Engineer: The target is a halocyanin domain-containing protein from Halogranum amylolyticum: MGPHGQRGTGYGPGQRGTMMGPHYRQTPGQSTTSLESWMSDVDNYTDIVDRTGRTQVAVAVGATGNGGNFAYDPPVIRVSPGTTVRWEWTGQGGTHDVAFVDGSRSSRLTATAGASFERRFGRIGTYLYYCTPHRTLGMKGAVVVE

The starting antibody Fv is: VH: QVQLVQSGAEVKKPGASVKVSCKASGYTFAGDYISWVRQAPGQGLEWMGVIDPNSDPYYAQKLQGRVTMTTDTSTSTAYMELRSLRSDDTAVYYCARYTVFDSIVWGQGTTVTVSS VL: DIQMTQSPSSLSASVGDRVTITCRASEDIARALSWYQQKPGKAPKLLIYAASKLHTGVPSRFSGSGSGTDFTLTISSLQPEDFATYYCQQNKMDWTFGQGTKLEIK

Backbone model:
């Protein structure tokens, strides 16, 4: 992210970098698979969607994208530390999950409309995730905590 | 390289249960899933379900109510239990580990024979 | 369940032949389809995923095409080691397999 991985952020600084300064670096992280590289095959990704300052943020599971209903929407969000992200299943596109690349807490696999999965993000970092059966179709996302 | 080693062959009577184990040798994979697939003699492959150690299993609809998949992370072992066995459950049972890097590692298979 | 129907159930072909095997889904699965090769007494081996992407280490004579409901596995120049049974599997929902196509080499 940075280069080499991502970026951005916010201002504050950090640019996310440091905290959103103009030239952010992903410091402690294994900077890493970059966000840009991870998202390069995701056809519904355009930009990081800023959701900082909120206590809870929603992401749709099974949104339109990647040749079907194989997308998270928004696929990449920026949140503040302490934010809870709620993934909500549309019921479209078959069976989905939310699986994190780092092996941390993941959702169950389900196709059920109205199912949900929540995770609170306390620590700064970039958290890459995917749908297990549909990753190879481009069903991927990220949570950027800054 | 990780290998999956399954438990040995089983002979069961109708109405019994069978529990097949699938042990990973070496490193435990975070974020990987275990799938179970069976194959009756002379027949095709049949998907049975998947499990992640940290989430509920997801089963094939036709097996709902008769199958239980579990894991024991302290021994790196996955289990598949099939209850109320019938003669048409005679099959080779495979475990397969799906990695986050798009590779699949298969166990050697476990033959389960159900005969009266 | 999404049903997967393969055609043909079996075929015989000679080394060097171009072989085509088809798979049809009972509903639209977009590109959520994999192809597997299985030799007698062995576990299956992944060949193709996402309908057309070649799995690492699989020879380039194998290719996959299709989207929606109709899919094709092609072997461009059959080799002796390609004697096997081939399965498609959808992974949109419930990961069902087709019934298999047995390829015999003559």
């Amino acid at each position: 992210m940075g280069p080499h991985g991502q970026r951005g952020t916010g201002y504050g600084p950090g640019q996310r970098g440091t905290m959103m300064g103009p030239h952010y670096r992903q410091t402690p992280g294994q900077s890493t698979t970059s966000l840009e590289s991870w998202m390069s095959d995701v056809d519904n990704y355009t930009d990081i969607v800023d959701r900082t300052g909120r206590t809870q943020v929603a992401v749709a599971v099974g949104a339109t994208g990647n040749g079907g209903n194989f997308a998270y929407d928004p696929p990449v969000i920026r949140v503040s530390p302490g934010t809870t992200v709620r993934w909500e299943w549309t019921g479209q596109g078959g069976t989905h999950d939310v699986a994190f690349v780092d092996g941390s807490r993941s959702s169950r696999l389900t196709a059920t409309a109205g199912a949900s999965f929540e995770r609170r993000f306390g620590r700064i970092g970039t958290y890459l995730y995917y749908c297990t059966p549909h990753r190879t179709l481009g069903m991927k996302g990220a949570v950027v905590v800054e | 390289q990780v290998q999956l080693v399954q438990s040995g062959a089983e002979v069961k009577k109708p109405g019994a249960s069978v529990k097949v184990s699938c042990k990973a040798s070496g490193y435990t994979f975070a974020g990987d899933y275990i799938s179970w697939v069976r194959q009756a003699p002379g027949q095709g492959l049949e998907w049975m379900g998947v499990i992640d150690p940290n989430s509920d299993p997801y089963y094939a609809q036709k097996l709902q109510g008769r199958v239980t998949m579990t894991t024991d992370t302290s021994t790196s072992t996955a289990y598949m239990e099939l209850r109320s066995l019938r003669s048409d459950d005679t099959a080779v049972y495979y475990c397969a580990r799906y990695t986050v890097f798009d590779s699949i590692v298969w166990g050697q298979g476990t033959t389960v024979t159900v005969s009266s | 369940d999404i049903q997967m129907t393969q055609s043909p159930s079996s075929l015989s072909a000679s080394v060097g032949d171009r072989v085509t095997i088809t798979c049809r889904a009972s509903e639209d699965i977009a590109r959520a389809l994999s192809w597997y090769q299985q030799k007698p007494g062995k576990a299956p081996k992944l060949l193709i995923y996402a309908a057309s992407k070649l799995h690492t280490g699989v020879p380039s004579r194998f290719s996959g095409s299709g989207s929606g409901t109709d899919f094709t596995l092609t072997i461009s120049s059959l080799q002796p080691e390609d004697f096997a049974t081939y399965y498609c599997q959808q992974n949109k929902m419930d990961w069902t397999f087709g019934q298999g196509t047995k390829l015999e080499i003559k």

Analyst: All the structures and outcomes here are model predictions, untested by experiment.

Engineer: Numbering each chain sequentially, with H: for heavy, L: for light and no prefix for the target, take H:Y33V, H:Y58R and L:D94P. H:Y33 rests on T132, H:Y58 hydrogen-bonds to T95 and lies against L109, and L:D94 grazes T95. What happens?

Analyst: The modelled interface deteriorates sharply, and the antibody cannot be placed with confidence. Losing both aromatic rings or stiffening CDR-L3 with proline could be responsible.

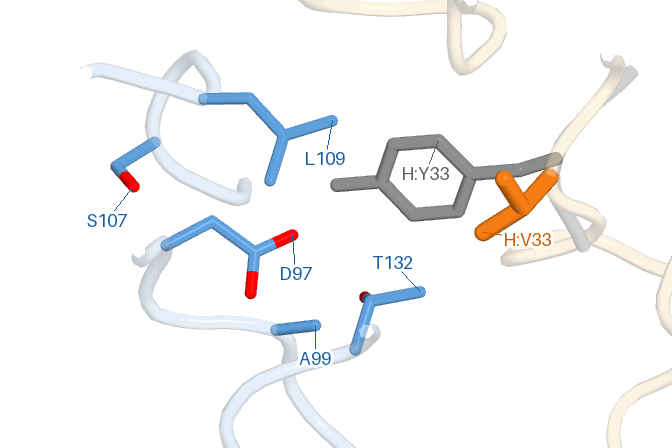
H:Y33V overlaid on the earlier pose near D97, L109 and T132, with the old side chain gray, the new one orange and the target blue. Dashes in these pictures mark polar contacts in a single prediction; the text follows the consensus of the predictions, so the two can differ.

Engineer: What about H:D56K, H:V100I and L:N91V? H:D56 forms a salt bridge with R108, the H:V100 backbone bonds to R135, and L:N91 bonds to P133 and H134.

Analyst: Predicted binding is essentially unchanged, so the starting design remains the parent sequence. The lysine finds no stable partner and the valine loses the P133 bond, while the isoleucine adds contact with Y130. Either these offset each other or the lost interactions matter little.

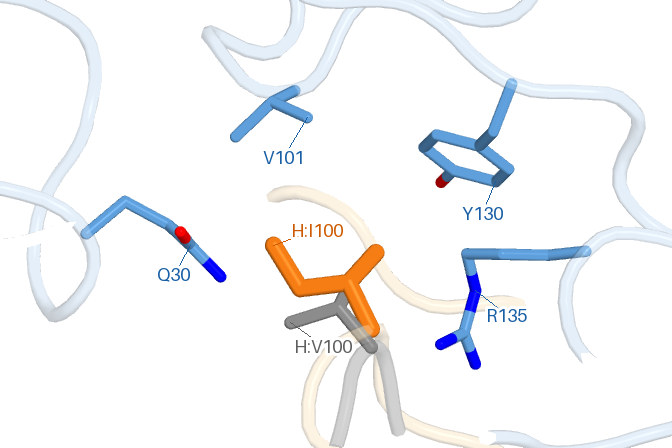
H:V100I near V101, Y130 and R135, with the old binder overlaid on the new pose.

Engineer: Consider H:S55A, H:D102G and L:K92Y. H:S55 skims S106 to R108, H:D102 pairs with R135, and L:K92 lies on G93 and G94, its backbone bonded to T95.

Analyst: There is no clear predicted gain or loss, and the parent sequence stays. The tyrosine reaches F70 and bonds to the backbones of both glycines, but the R135 salt bridge disappears and H:Y58 leaves T95. Better light-chain packing may be balancing heavy-chain losses.

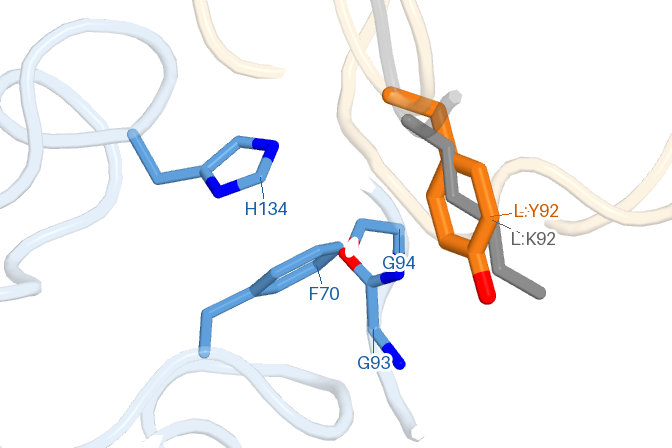
L:K92Y beside F70, G93, G94 and H134.

Engineer: And H:G31L, H:Y33Q and L:A50P? H:G31 brushes Y130, H:Y33 sits on T132, and L:A50 lightly touches T136 and L137.

Analyst: This variant is predicted to bind more weakly. The glutamine bonds to T132 and the proline meets L137, but the leucine makes little contact, and the shifted pose loses the bonds from L:K53 to T136 and L:N91 to P133. A new polar bond may be poor compensation for an aromatic ring.

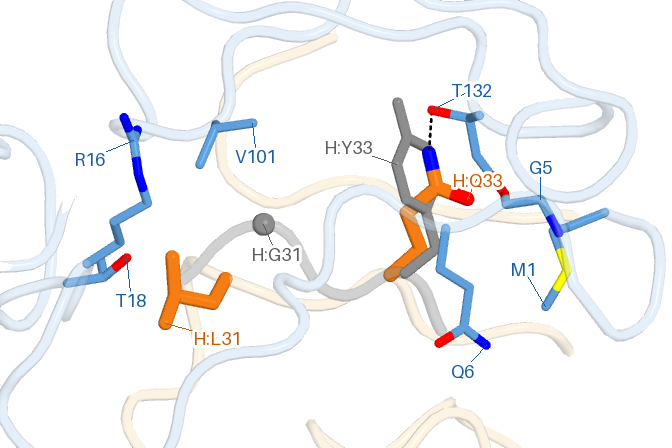
H:G31L and H:Y33Q near V101 and T132, with the old binder overlaid on the new pose.

Engineer: How do H:A30P, L:K92Y and L:M93N fare? H:A30 just reaches G103, L:K92 covers G93 and G94, and L:M93 leans on G94.

Analyst: The modelled interface improves, and this becomes the parent sequence. The proline rests on the target's D102, and the asparagine's backbone bonds to T95. The tyrosine again spans F70, G93 and G94, and its backbone bonds to H134. Glycines leave their backbone exposed, which plausibly suits a flat ring with a hydroxyl. Still, L:K92Y also appears in a neutral variant, so it cannot take sole credit.

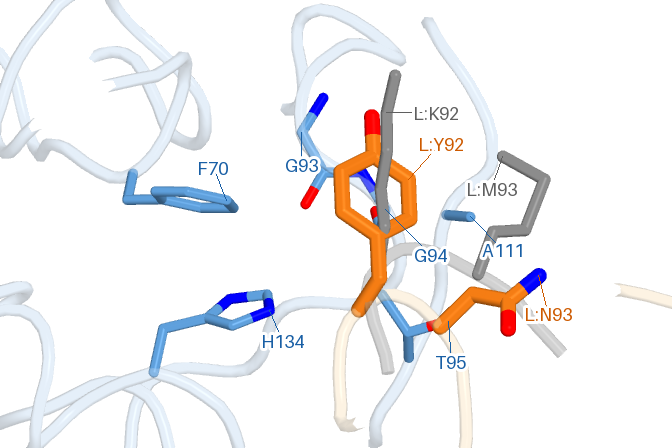
L:K92Y and L:M93N with F70, G93, G94, T95 and H134.

Engineer: From there, take H:F101W, H:D102R and L:Y49R. H:F101 grazes R135, H:D102 forms a salt bridge with it, and both H:D102 and L:Y49 touch T136.

Analyst: The result is a predicted loss. H:R102 pairs with D41 instead but sits near the positive K140, L:R49 bonds to the T136 backbone, and the tryptophan only skims T33. Two extra positive charges may be unwelcome around R135 and K140.

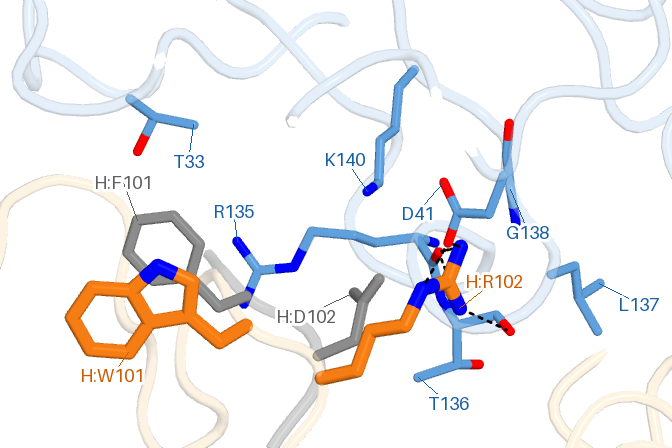
H:D102R and H:F101W near D41, R135 and K140, with the old binder overlaid on the new pose.

Engineer: What of H:G31Y, H:Y33L and L:R31H? The H:G31 backbone now bonds to Y130, H:Y33 contacts T132, and L:R31 bonds to the N66 backbone and touches L137.

Analyst: The modelled interface deteriorates. The leucine still meets T132, but H:Y31 loses the Y130 bond, and the histidine trades N66 and L137 for G67. A bulky ring in place of glycine may keep CDR-H1 from approaching closely.

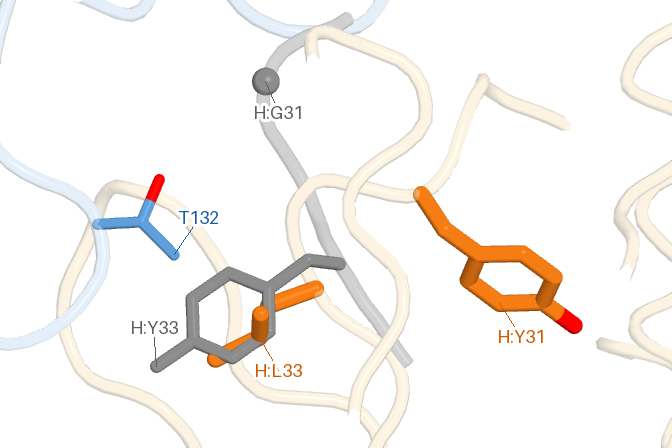
H:G31Y and H:Y33L with T132, the old binder overlaid on the new pose.

Engineer: Suppose the mutations are H:G31S, L:R31H and L:A50V. H:G31 and L:R31 have those same partners, and L:A50 sits at the edge of T136 and L137.

Analyst: Weaker binding is predicted here too. The serine keeps the Y130 bond and adds one to V101, the histidine keeps N66 and L137 while reaching G67 and F70, and the valine settles on T136 and L137. These contacts do not explain the loss.

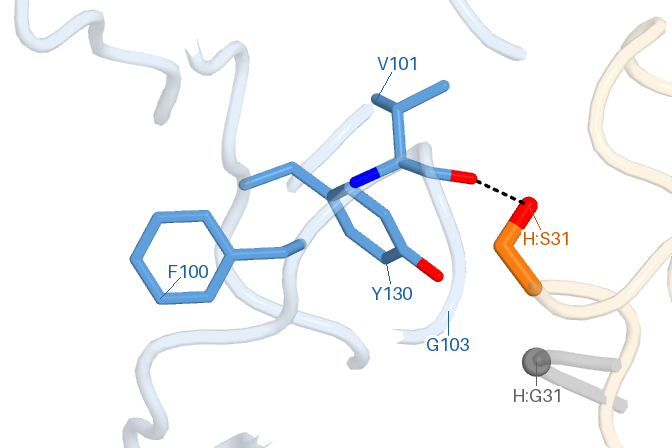
H:G31S among F100, V101, G103 and Y130.

Engineer: Next come H:S55A, L:A30G and L:W95F. H:S55 bonds to the S107 backbone, L:A30 touches F70, and L:W95 spans L109, T132 and P133.

Analyst: They give a predicted loss. Phenylalanine retains only P133, glycine hardly reaches F70, and alanine gives up the S107 bond. The shift also brings H:D52 near the like-charged D97. Shrinking the two light-chain residues probably leaves hydrophobic surface poorly covered.

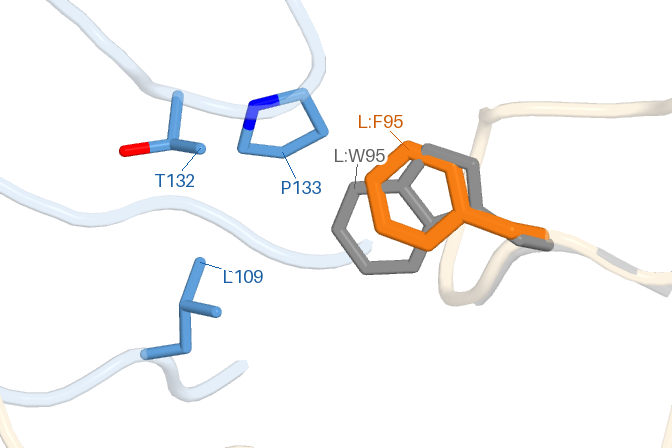
L:W95F beside L109, T132 and P133.

Engineer: What about H:S55W, H:D102H and L:Y92Q? H:S55 bonds to S107, H:D102 pairs with R135, and L:Y92 covers F70 and bonds to both glycines.

Analyst: This variant is predicted to bind far more weakly. Although the tryptophan lies along S106 to R108, the histidine exchanges the salt bridge for contact with P133, and the glutamine loses the glycine bonds. Backbone bonds to Y130, R135 and N66 also go. Weakening both CDR-H3 and CDR-L3 may unsettle the whole pose.

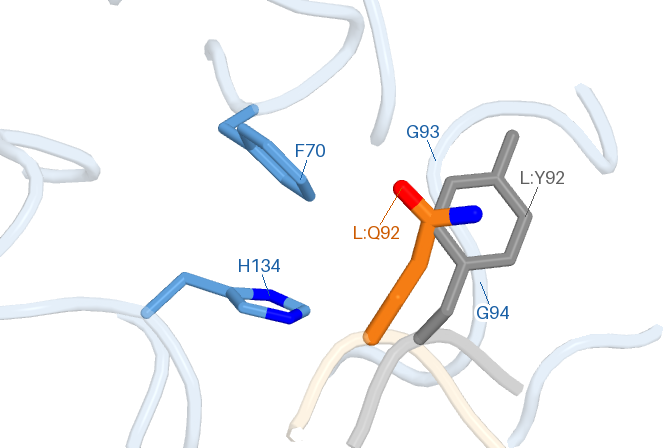
L:Y92Q with F70, G93, G94 and H134.

Engineer: Consider H:D52V, H:S55A and H:T99S. H:D52 brushes A99, H:S55 bonds to S107, and the H:T99 backbone bonds to R135.

Analyst: This is a predicted gain and the new parent sequence. The valine meets T132, the alanine rests on S106, and the serine keeps the R135 bond. H:G31 gains a backbone bond with V101, H:N54 gains one with S106, and H:P53 reaches G103. Removing a negative charge near D97 may let the heavy chain settle closer, though no variant isolates that mutation.

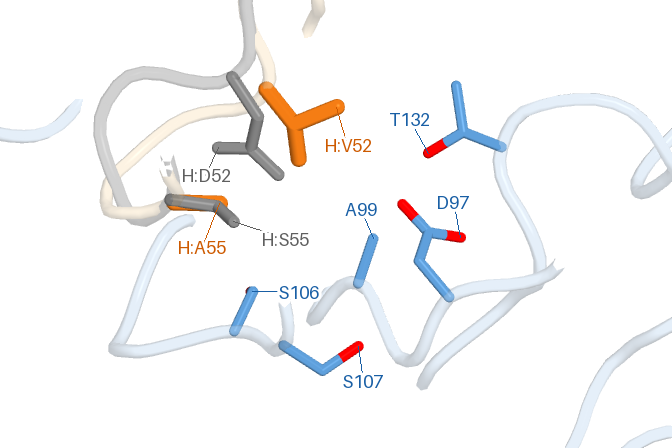
H:D52V and H:S55A near D97, S106 and T132, with the old binder overlaid on the new pose.

Engineer: How about H:G31F, L:I29Q and L:R31T? H:G31 makes backbone bonds to V101 and Y130, while L:I29 grazes F70 and L:R31 now only skims L137.

Analyst: The modelled interface deteriorates. The light-chain contacts stay marginal. The phenylalanine lies on the target's V101 and D102 but loses both bonds, and H:P30, H:P53 and H:N54 lose contacts too. Its bulk probably pushes the heavy-chain loops away.

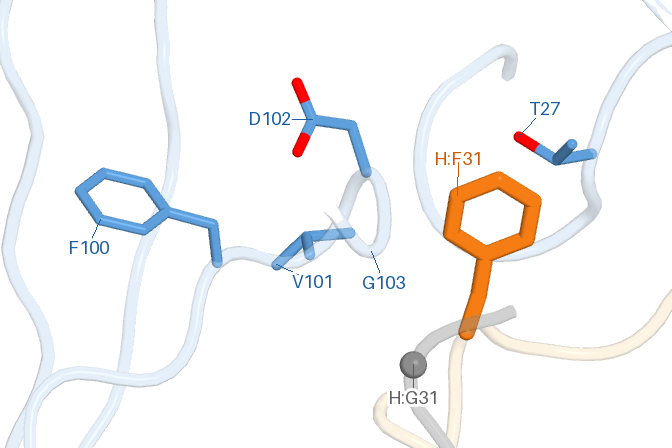
H:G31F beside F100, V101, D102 and G103 of the target.

Engineer: And H:Y27H, H:N54W and L:N93I? H:Y27 has no lasting contact, H:N54 bonds to G103 and S106 and touches S104, and the L:N93 backbone bonds to T95.

Analyst: Binding is predicted to weaken. The tryptophan keeps G103 and S104 and reaches R105, but its bond with S106 goes, as does the H:A55 contact there. The isoleucine holds T95 and touches G94, while L:Y92 loses its G94 bond. Despite new bonds from H:Y58 and H:V100, the larger side chains may disturb the fit between backbones.

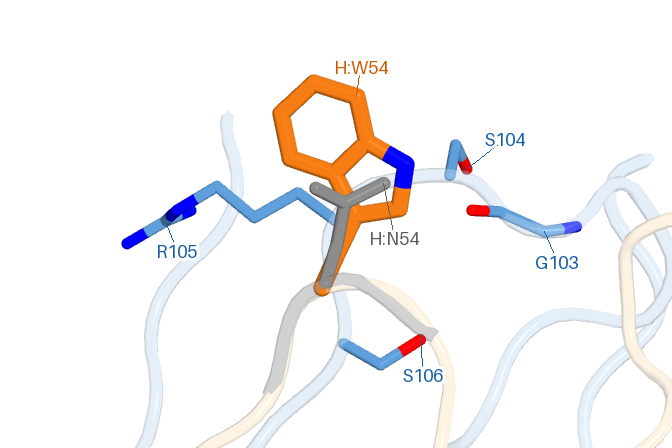
H:N54W along G103 to S106, with the old binder overlaid on the new pose.

Engineer: Take H:G31N, L:A30L and L:Y92P. H:G31 bonds to V101 and Y130, L:A30 touches F70, and L:Y92 engages F70, G93, G94, T95 and H134.

Analyst: The predicted loss is large, with no reliable placement of the antibody. Proline lacks both the aromatic ring and a backbone NH, making it a likely contributor, though the other two mutations could also crowd the interface.

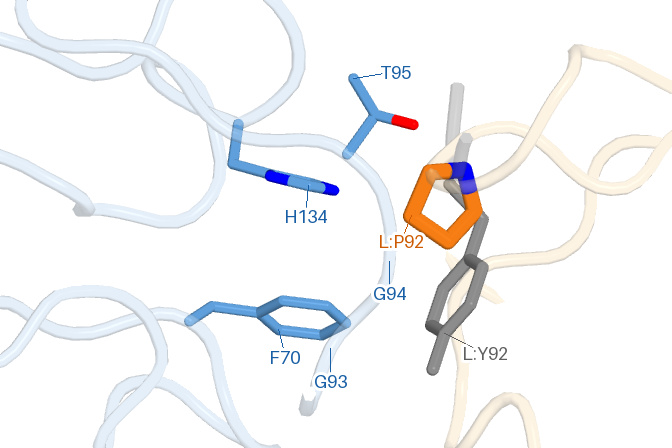
L:Y92P with F70, G93, G94, T95 and H134.

Engineer: What happens with H:P30R, H:Y58F and L:Y49S? H:P30 rests on the target's D102, H:Y58 on T95 and L109, and L:Y49 on T136.

Analyst: The modelled interface holds about level, and the parent sequence stays. The arginine bonds to the backbone of the target's D102, and the other two keep their partners, while L:A50 gains L137. The H:Y58 hydroxyl and the L:Y49 ring both look dispensable here.

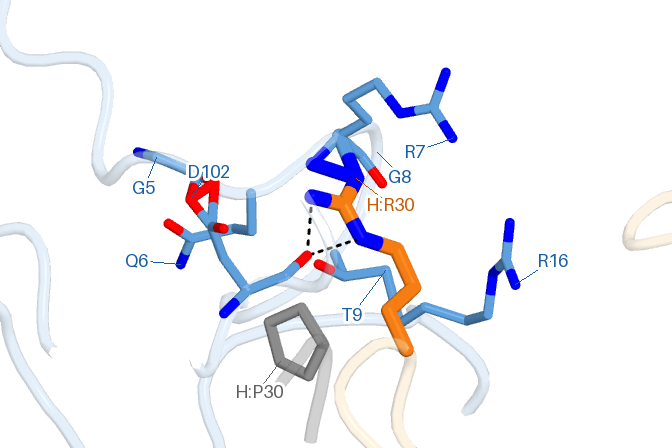
H:P30R near Q6, R7, R16 and the target's D102.

Engineer: Which design is best overall?

Analyst: The one carrying H:A30P, H:D52V, H:S55A, H:T99S, L:K92Y and L:M93N. It has a confidently modelled interface and is predicted to bind far more tightly than the start: VH: QVQLVQSGAEVKKPGASVKVSCKASGYTFPGDYISWVRQAPGQGLEWMGVIVPNADPYYAQKLQGRVTMTTDTSTSTAYMELRSLRSDDTAVYYCARYSVFDSIVWGQGTTVTVSS VL: DIQMTQSPSSLSASVGDRVTITCRASEDIARALSWYQQKPGKAPKLLIYAASKLHTGVPSRFSGSGSGTDFTLTISSLQPEDFATYYCQQNYNDWTFGQGTKLEIK

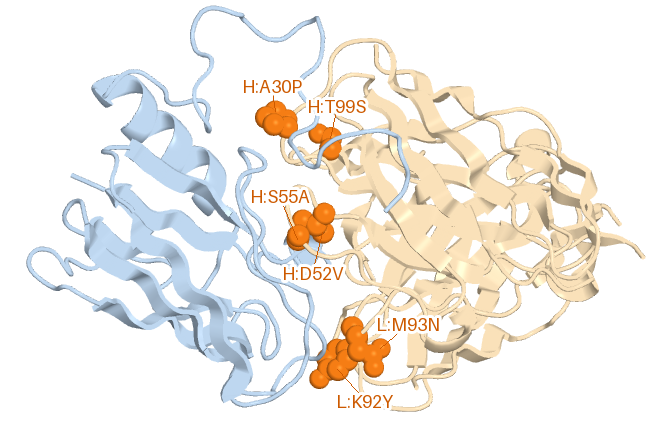
The final complex, with the target pale blue, the binder pale orange and the mutated side chains as orange spheres.

Engineer: What does this target want from a binder?

Analyst: The predictions favor aromatic rings on its loops: L:Y92 over F70, G93 and G94, L:W95 across L109, T132 and P133, H:Y33 on T132, and tyrosine or phenylalanine at H:58 against T95 and L109. They also favor compact residues that allow close backbone contact from V101 to S106, namely H:G31, H:N54 and H:A55, with an uncharged valine at H:52 near D97. H:D102 suits R135, although one variant loses that salt bridge at no net cost.

They argue against adding a side chain at H:31, putting tryptophan at H:54 or H:55, placing positive charge at H:102, and replacing H:Y33, L:Y92 or L:W95. Every mutation comes in a group, so each of these preferences is an inference.